# Fitting a nanobody to protein-L-isoaspartate carboxylmethyltransferase

This site on protein-L-isoaspartate carboxylmethyltransferase poses a mixed chemical problem. Nonpolar side chains lie among acidic residues and exposed backbone groups, so a binder must cover greasy surface without depriving polar atoms of partners. Every structure and binding effect described here is computed, not measured.

Target sequence: MSYRTKALLEEWVREFQTEGHQVAGALEVIAQDGSDGSDTGLVVVRLESISNDLYMQPVAIGNPHWEVTIVPFEADLVLSPQELLALNAELAITAALCTFLEHKSQEHDDQVQRERSG

Starting nanobody: QVQLVESGGGLVQAGGSLRLSCAVSGRTSSIGIVGWFRQAPGKEREFVAGIHWRGDNTYVADSAKGRFTISRDNAKNSVYLQMDSLKPEDTALYYCAASRFNIILARLPEELYKYWGQGTQVTVSS

Co-folded model of the target and the binder:
Amino acid sequence: MSYRTKALLEEWVREFQTEGHQVAGALEVIAQDGSDGSDTGLVVVRLESISNDLYMQPVAIGNPHWEVTIVPFEADLVLSPQELLALNAELAITAALCTFLEHKSQEHDDQVQRERSG
Amino acid sequence: QVQLVESGGGLVQAGGSLRLSCAVSGRTSSIGIVGWFRQAPGKEREFVAGIHWRGDNTYVADSAKGRFTISRDNAKNSVYLQMDSLKPEDTALYYCAASRFNIILARLPEELYKYWGQGTQVTVSS
């Protein structure tokens, strides 16, 4: 079981960004654990290269593994080669962020389990 | 590309019931979550209840828990808000809204709902 507050998740996102990872679009951390704040697990990425969003969240509440969802398009997405390259760069950074959040979540879960067992 | 039309509002005495309907049309395959919001005069719009478009998970705001129930009828592409034990403080303009996000909870910040209806007035008299 992992529980990361909104503040902790925001800190992890800031750590990722300070490691030189340049996210072109806006990032927003959103509480998803109901009203008690026990597990916040939603990061929204507003892509800059296209007018669309993606979001990442745990595969289930309390699960340290994360998944990325691309918000459904309203219409066909028609891109020039240059626009496609820009989108590719944004998606690569998004995958790296999601992987980083998985790693931080596993470390946090291990620490929490150790404290509860001890 | 998604249209929402609310109906079922009106005047009701305190303790009474109303059922709001939200008819959803257009490109419904892109919808993840449908929700109800309300706005009383002089107040900010607030979340009331939400439901996944595909699935039965719901979320009801604390102010409405135990009194309001959200449901969906797939055959009619409609979402309903059953409001029981109504109080004067429930008086508001009620909006149906839809988001393309399909997150675990059936509740999102207001700014992530892209499609909105025009609203239906609910007035609860004492």

Numbering is sequential along each chain and follows no antibody scheme. Each variant changes the working design, the best nanobody so far.

## CDR3 across the target's strands and loops

What does L105K do in CDR3?

Predicted binding is about the same, and leucine stays. Binder Leu105 rests against target Gln32 and Asp33, whereas lysine hydrogen-bonds to target Ser38 and the Asp33 backbone. The new bonds may offset the lost packing and a lost backbone bond to target Gln32.

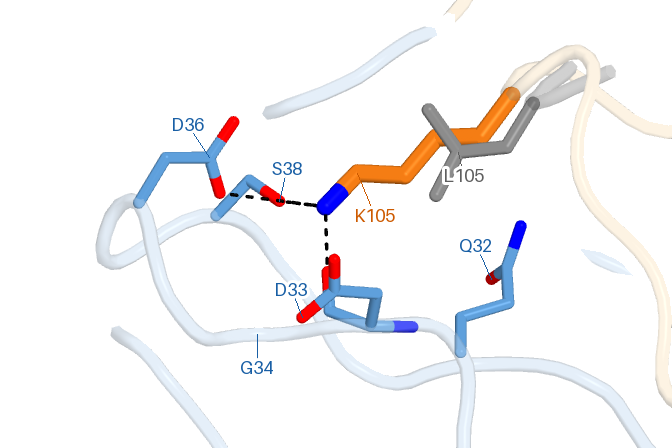
L105K is shown near target Gln32, Asp33 and Ser38, with the old side chain gray, the new one orange and target residues blue. Dashes in these pictures mark polar contacts in a single prediction; the text counts only contacts that most of the models share.

How does I104H+R107F fare in the same loop?

The modelled interface improves, and both changes are kept. Histidine gives up isoleucine's contact with target Ala60 and Ile61 but hydrogen-bonds to the backbone of target Pro58 and Val59. Binder position 107 has no steady partner before or after. Satisfying exposed backbone plausibly helps, though neither change is tested alone.

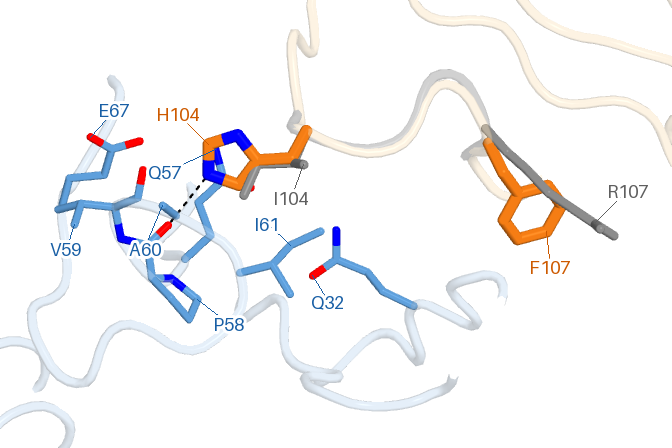
I104H+R107F appears with target Gln32, Gln57, Pro58 and Val59.

What follows from P109I, further along CDR3?

Predicted affinity is far lower, so proline remains. Either residue lies against target Ile30, but elsewhere binder Arg100 loses its hydrogen bond to target Asn52, and binder Lys114 its packing against target Glu74. Proline's rigid ring may hold the loop in shape.

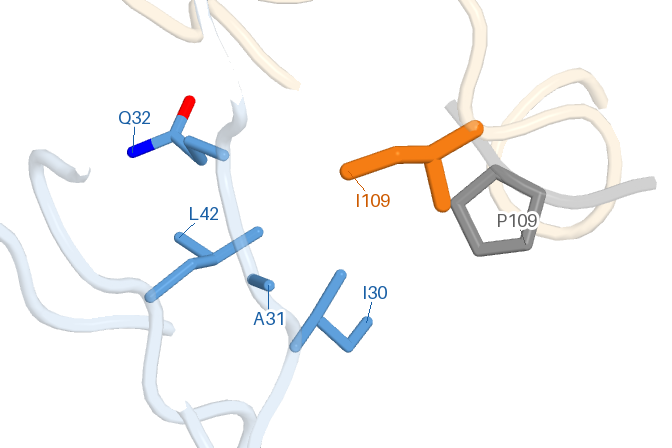
P109I is drawn beside target Ile30, Gln32 and Leu42.

How does N102Y compare?

This variant is expected to be a weaker binder and is dropped. The CDR3 backbone here still bonds to target Tyr55 and now also to Gln57, while binder Arg100 loses its bond to target Asn52. The larger ring finds no packing of its own and may displace its neighbours.

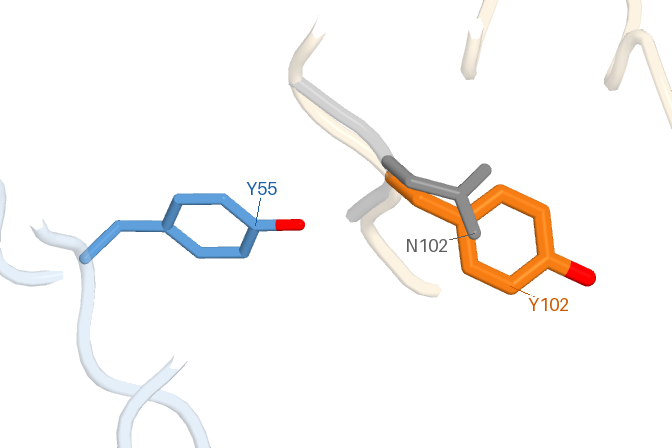
N102Y is shown with target Tyr55.

What happens next door with F101I?

Predicted binding is much weaker, and phenylalanine stays. Its ring spans target Val44, Asp53, Tyr55 and Val71, while isoleucine reaches only Tyr55. Binder Arg100 and Lys114 also lose contacts. This patch appears to need a broad, flat side chain.

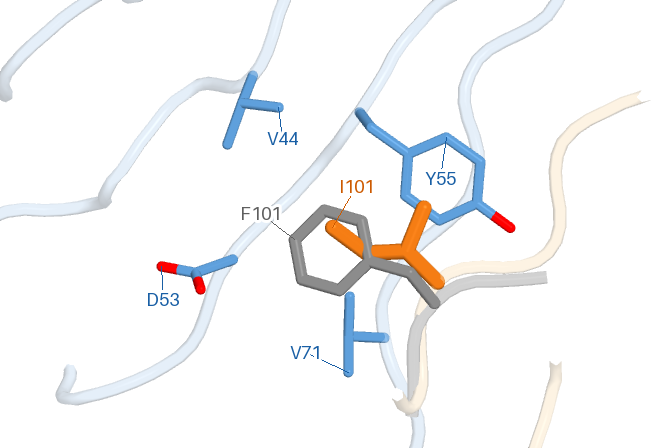
F101I is seen among target Val44, Asp53, Tyr55 and Val71.

## CDR1 and the middle of CDR3

What does S30I do in CDR1?

Predicted affinity is higher, and the change joins the working design. Serine only grazes target Pro72, whereas isoleucine settles against it. Covering that nonpolar ring with a hydrocarbon side chain probably explains the gain.

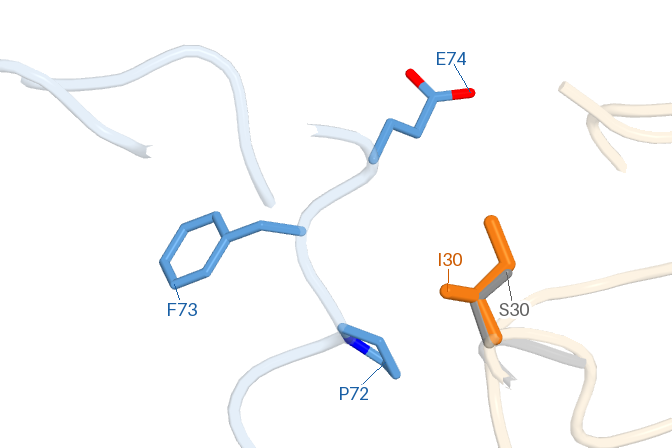
S30I appears beside target Pro72, Phe73 and Glu74.

How does CDR3 respond to F101P+L108Y?

The variant is far inferior by the score and is discarded. It cannot be placed reliably on the target, so its contacts are unknown. Binder Leu108 had no steady partner, making loss of the binder's Phe101 ring the likelier cause, as F101I also suggests.

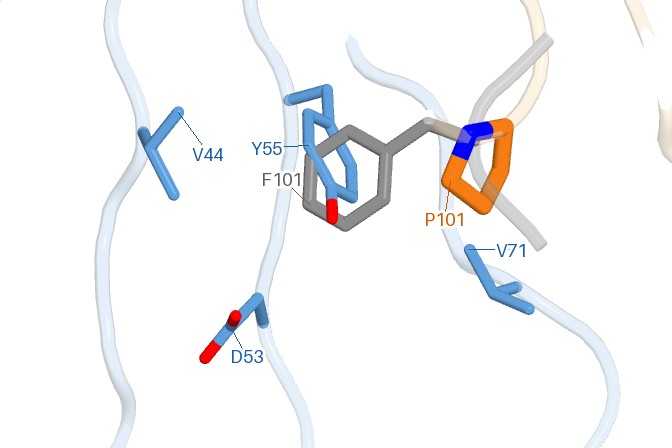
F101P is drawn with target Val44, Asp53, Tyr55 and Val71.

What is the effect of A106I?

Predicted binding is essentially unchanged, so the working design keeps alanine. Neither residue at this CDR3 position holds a contact with the target. Binder His104 gains a hydrogen bond to target Glu67, without evident benefit.

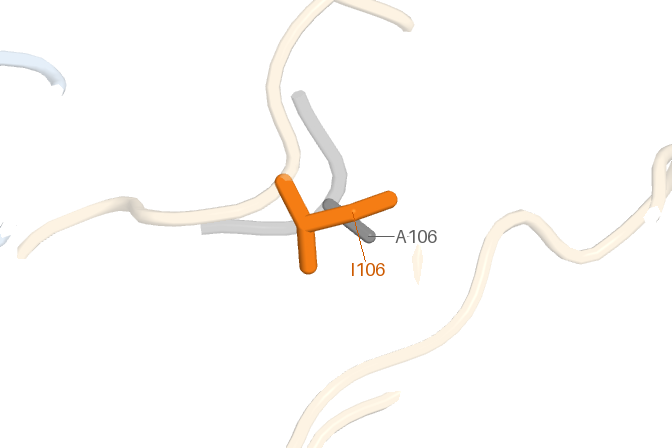
A106I is shown with no target residue close enough to draw.

What comes of N102R+H104L+L105F?

The modelled interface deteriorates, and none of these changes is kept. Binder Arg102 adds a backbone bond to target Gln57, and binder Phe105 lies against target Met1, Gln32 and Ile61, leaving Thr40. Binder Leu104 touches target Ala60 but cannot reproduce histidine's bonds to the target's Pro58 and Val59 backbone. That loss may outweigh the gains, although the changes are not separated.

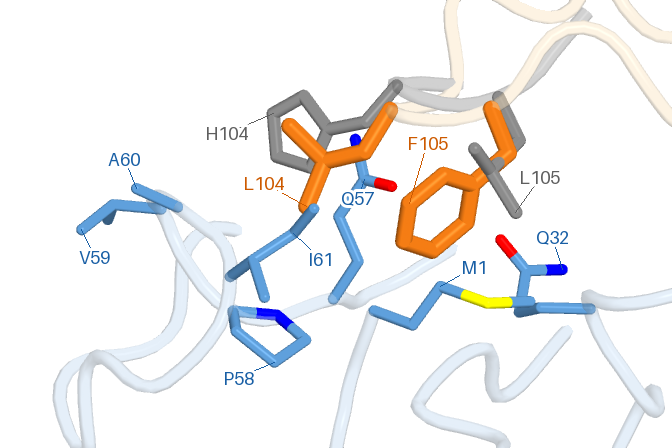
H104L+L105F appears with target Met1, Gln32, Pro58, Val59 and Ile61.

## The acidic residues and their surroundings

How does the charge reversal E111K fare in CDR3?

Predicted affinity holds level, and the change is not adopted. Binder Glu111 sits near the like-charged target Glu28, and lysine turns that pairing into a salt bridge. The contacts do not explain why this yields so little, though water often weakens interactions between surface charges.

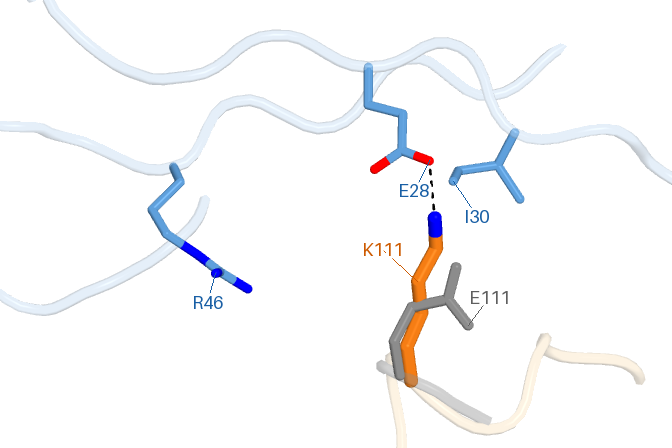
E111K is drawn near target Glu28, Ile30 and Arg46.

What does R27Y+H104F do across CDR1 and CDR3?

Predicted binding is weaker, so both are set aside. Binder Arg27 hydrogen-bonds to the backbone of target Phe73 and Glu74, residues that tyrosine merely brushes. Binder Phe104 covers target Gln57, Pro58, Ala60 and Ile61 but loses histidine's hydrogen bonds. Either loss of polar pairing could be responsible.

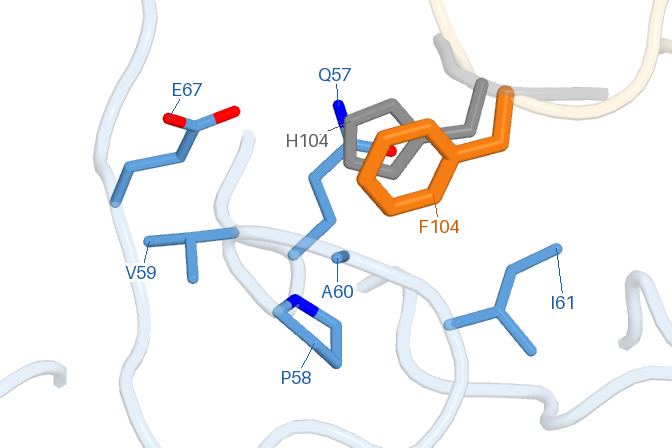
H104F is shown beside target Gln57, Pro58, Ala60 and Ile61.

Where does I30F+R100T+L105Q lead?

It is expected to be a weaker binder and is not retained. Binder Arg100 bonds to target Asn52 and the Pro72 backbone while lying along Val71 and Glu74; the shorter threonine hardly reaches the target. Binder Phe30 meets target Glu74 instead of Pro72, and binder Gln105 loses leucine's packing against target Gln32 and Thr40. Any of these could contribute.

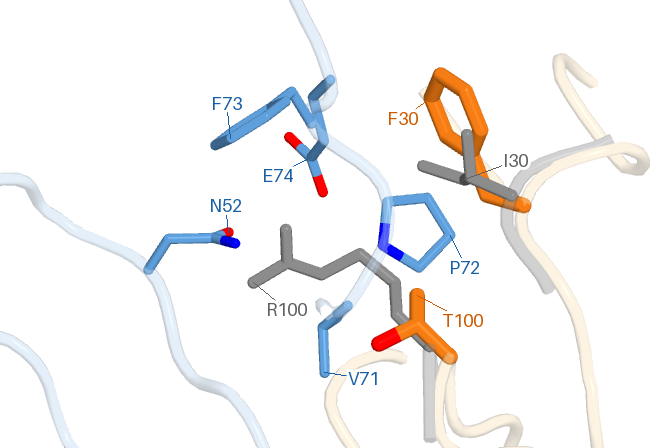
I30F+R100T appears with target Asn52, Val71, Pro72 and Glu74.

What about Y59W+L108E, in CDR2 and CDR3?

This pair is inferior by the score and is dropped. Tryptophan still touches target Gly34 but lacks tyrosine's hydrogen bond to the target's Asp33 backbone. Binder Glu108, like leucine, has no steady partner, and CDR3 both gains and loses contacts elsewhere. The missing bond or the extra negative charge near an acidic target might be the cause.

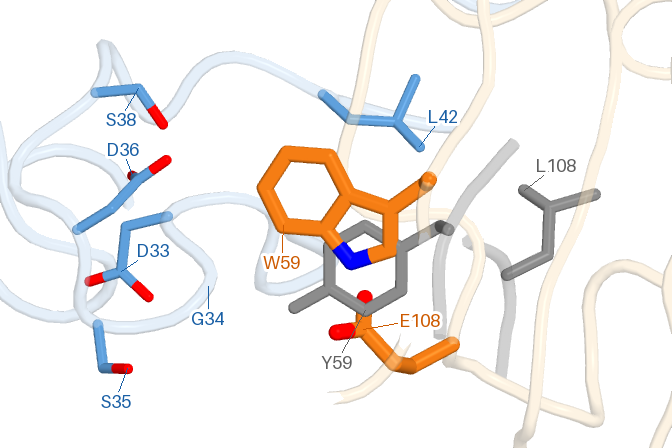
Y59W+L108E is drawn with target Asp33, Gly34, Asp36 and Leu42.

How does K114H affect the end of CDR3?

The modelled interface is about as good as before, and lysine stays. Histidine loses the salt bridge and packing with target Glu74, but binder Tyr115 now rests against that residue, perhaps compensating.

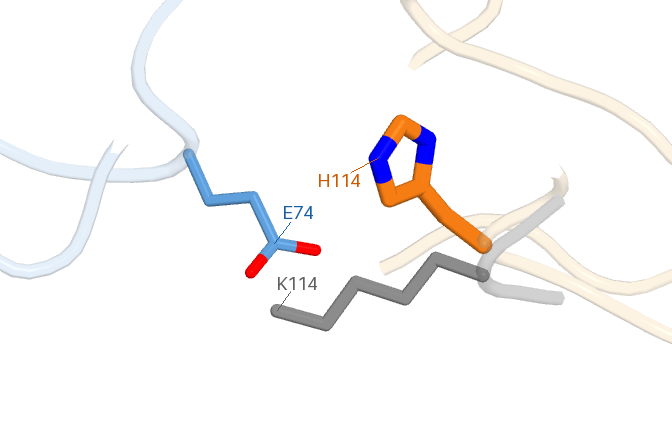
K114H is shown beside target Glu74.

## CDR3 around target Gln32 and Leu42

What results from I103V+F107Y?

Predicted affinity is similar, leaving the working design as it is. Valine keeps isoleucine's contact with target Leu42 and Tyr55 but loses Gln57. Binder Tyr107 bonds through its backbone to target Gln32, which phenylalanine only skimmed. These differences may be minor or may cancel.

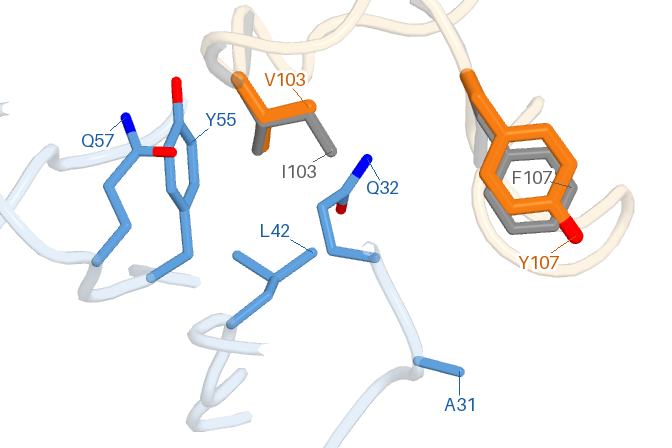
I103V+F107Y appears with target Gln32, Leu42, Tyr55 and Gln57.

How does I103P+A106I+E111K compare?

Predicted binding is stronger, and all three changes are kept. Proline retains target Leu42 and exchanges Tyr55 and Gln57 for Gln32. Binder Lys111 forms a salt bridge with target Glu28, while binder Ile106 has no steady partner. Binder His104 trades its bond to target Pro58 for one to Glu67, and the binder's Leu105 backbone bonds to target Gln32.

A106I and E111K were each neutral alone, so proline may help by stiffening the loop. It is never tested alone, however, and the gain could need the combination.

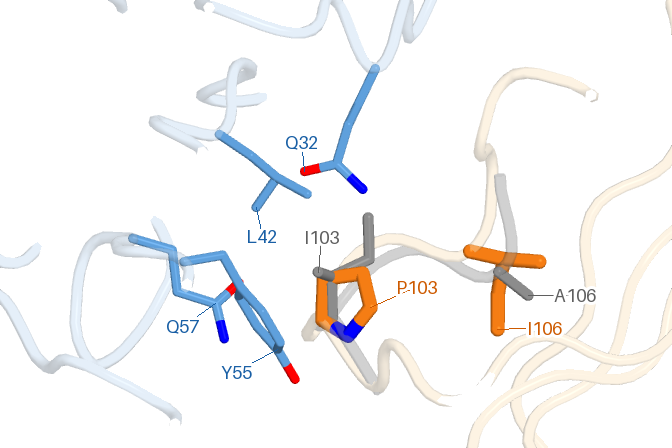
I103P+A106I is drawn with target Gln32, Leu42, Tyr55 and Gln57.

## The whole interface

The best design carries S30I+I103P+I104H+A106I+R107F+E111K. It is expected to be a far stronger binder than the starting nanobody, and its interface is modelled with confidence.

Final sequence: QVQLVESGGGLVQAGGSLRLSCAVSGRTSIIGIVGWFRQAPGKEREFVAGIHWRGDNTYVADSAKGRFTISRDNAKNSVYLQMDSLKPEDTALYYCAASRFNPHLIFLPEKLYKYWGQGTQVTVSS

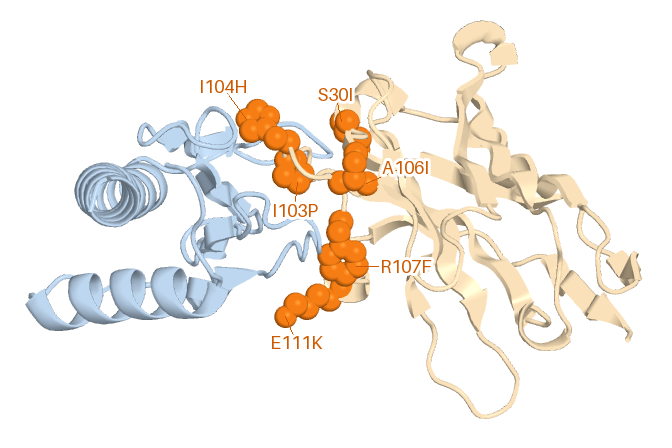
The final complex shows the target in pale blue and the binder in pale orange, with side chains that differ from the start as orange spheres.

What does this target want from a binder?

The predictions most clearly favor a broad aromatic ring at binder position 101 over target Val44, Tyr55 and Val71, proline at binder 109 against target Ile30, and isoleucine at binder 30 against target Pro72.

With less certainty, because the evidence comes from combined changes, they favor side chains that hydrogen-bond to the target's loop backbone: binder Arg27, Tyr59, Arg100 and His104. Binder Pro103 is favored together with Ile106 and Lys111, although gaining a salt bridge at 111 or losing one at 114 does little alone.

The predictions argue against shrinking binder Phe101, exchanging binder Pro109 for isoleucine, placing tyrosine at binder 102, or trading hydrogen bonds to the target's backbone for nonpolar bulk.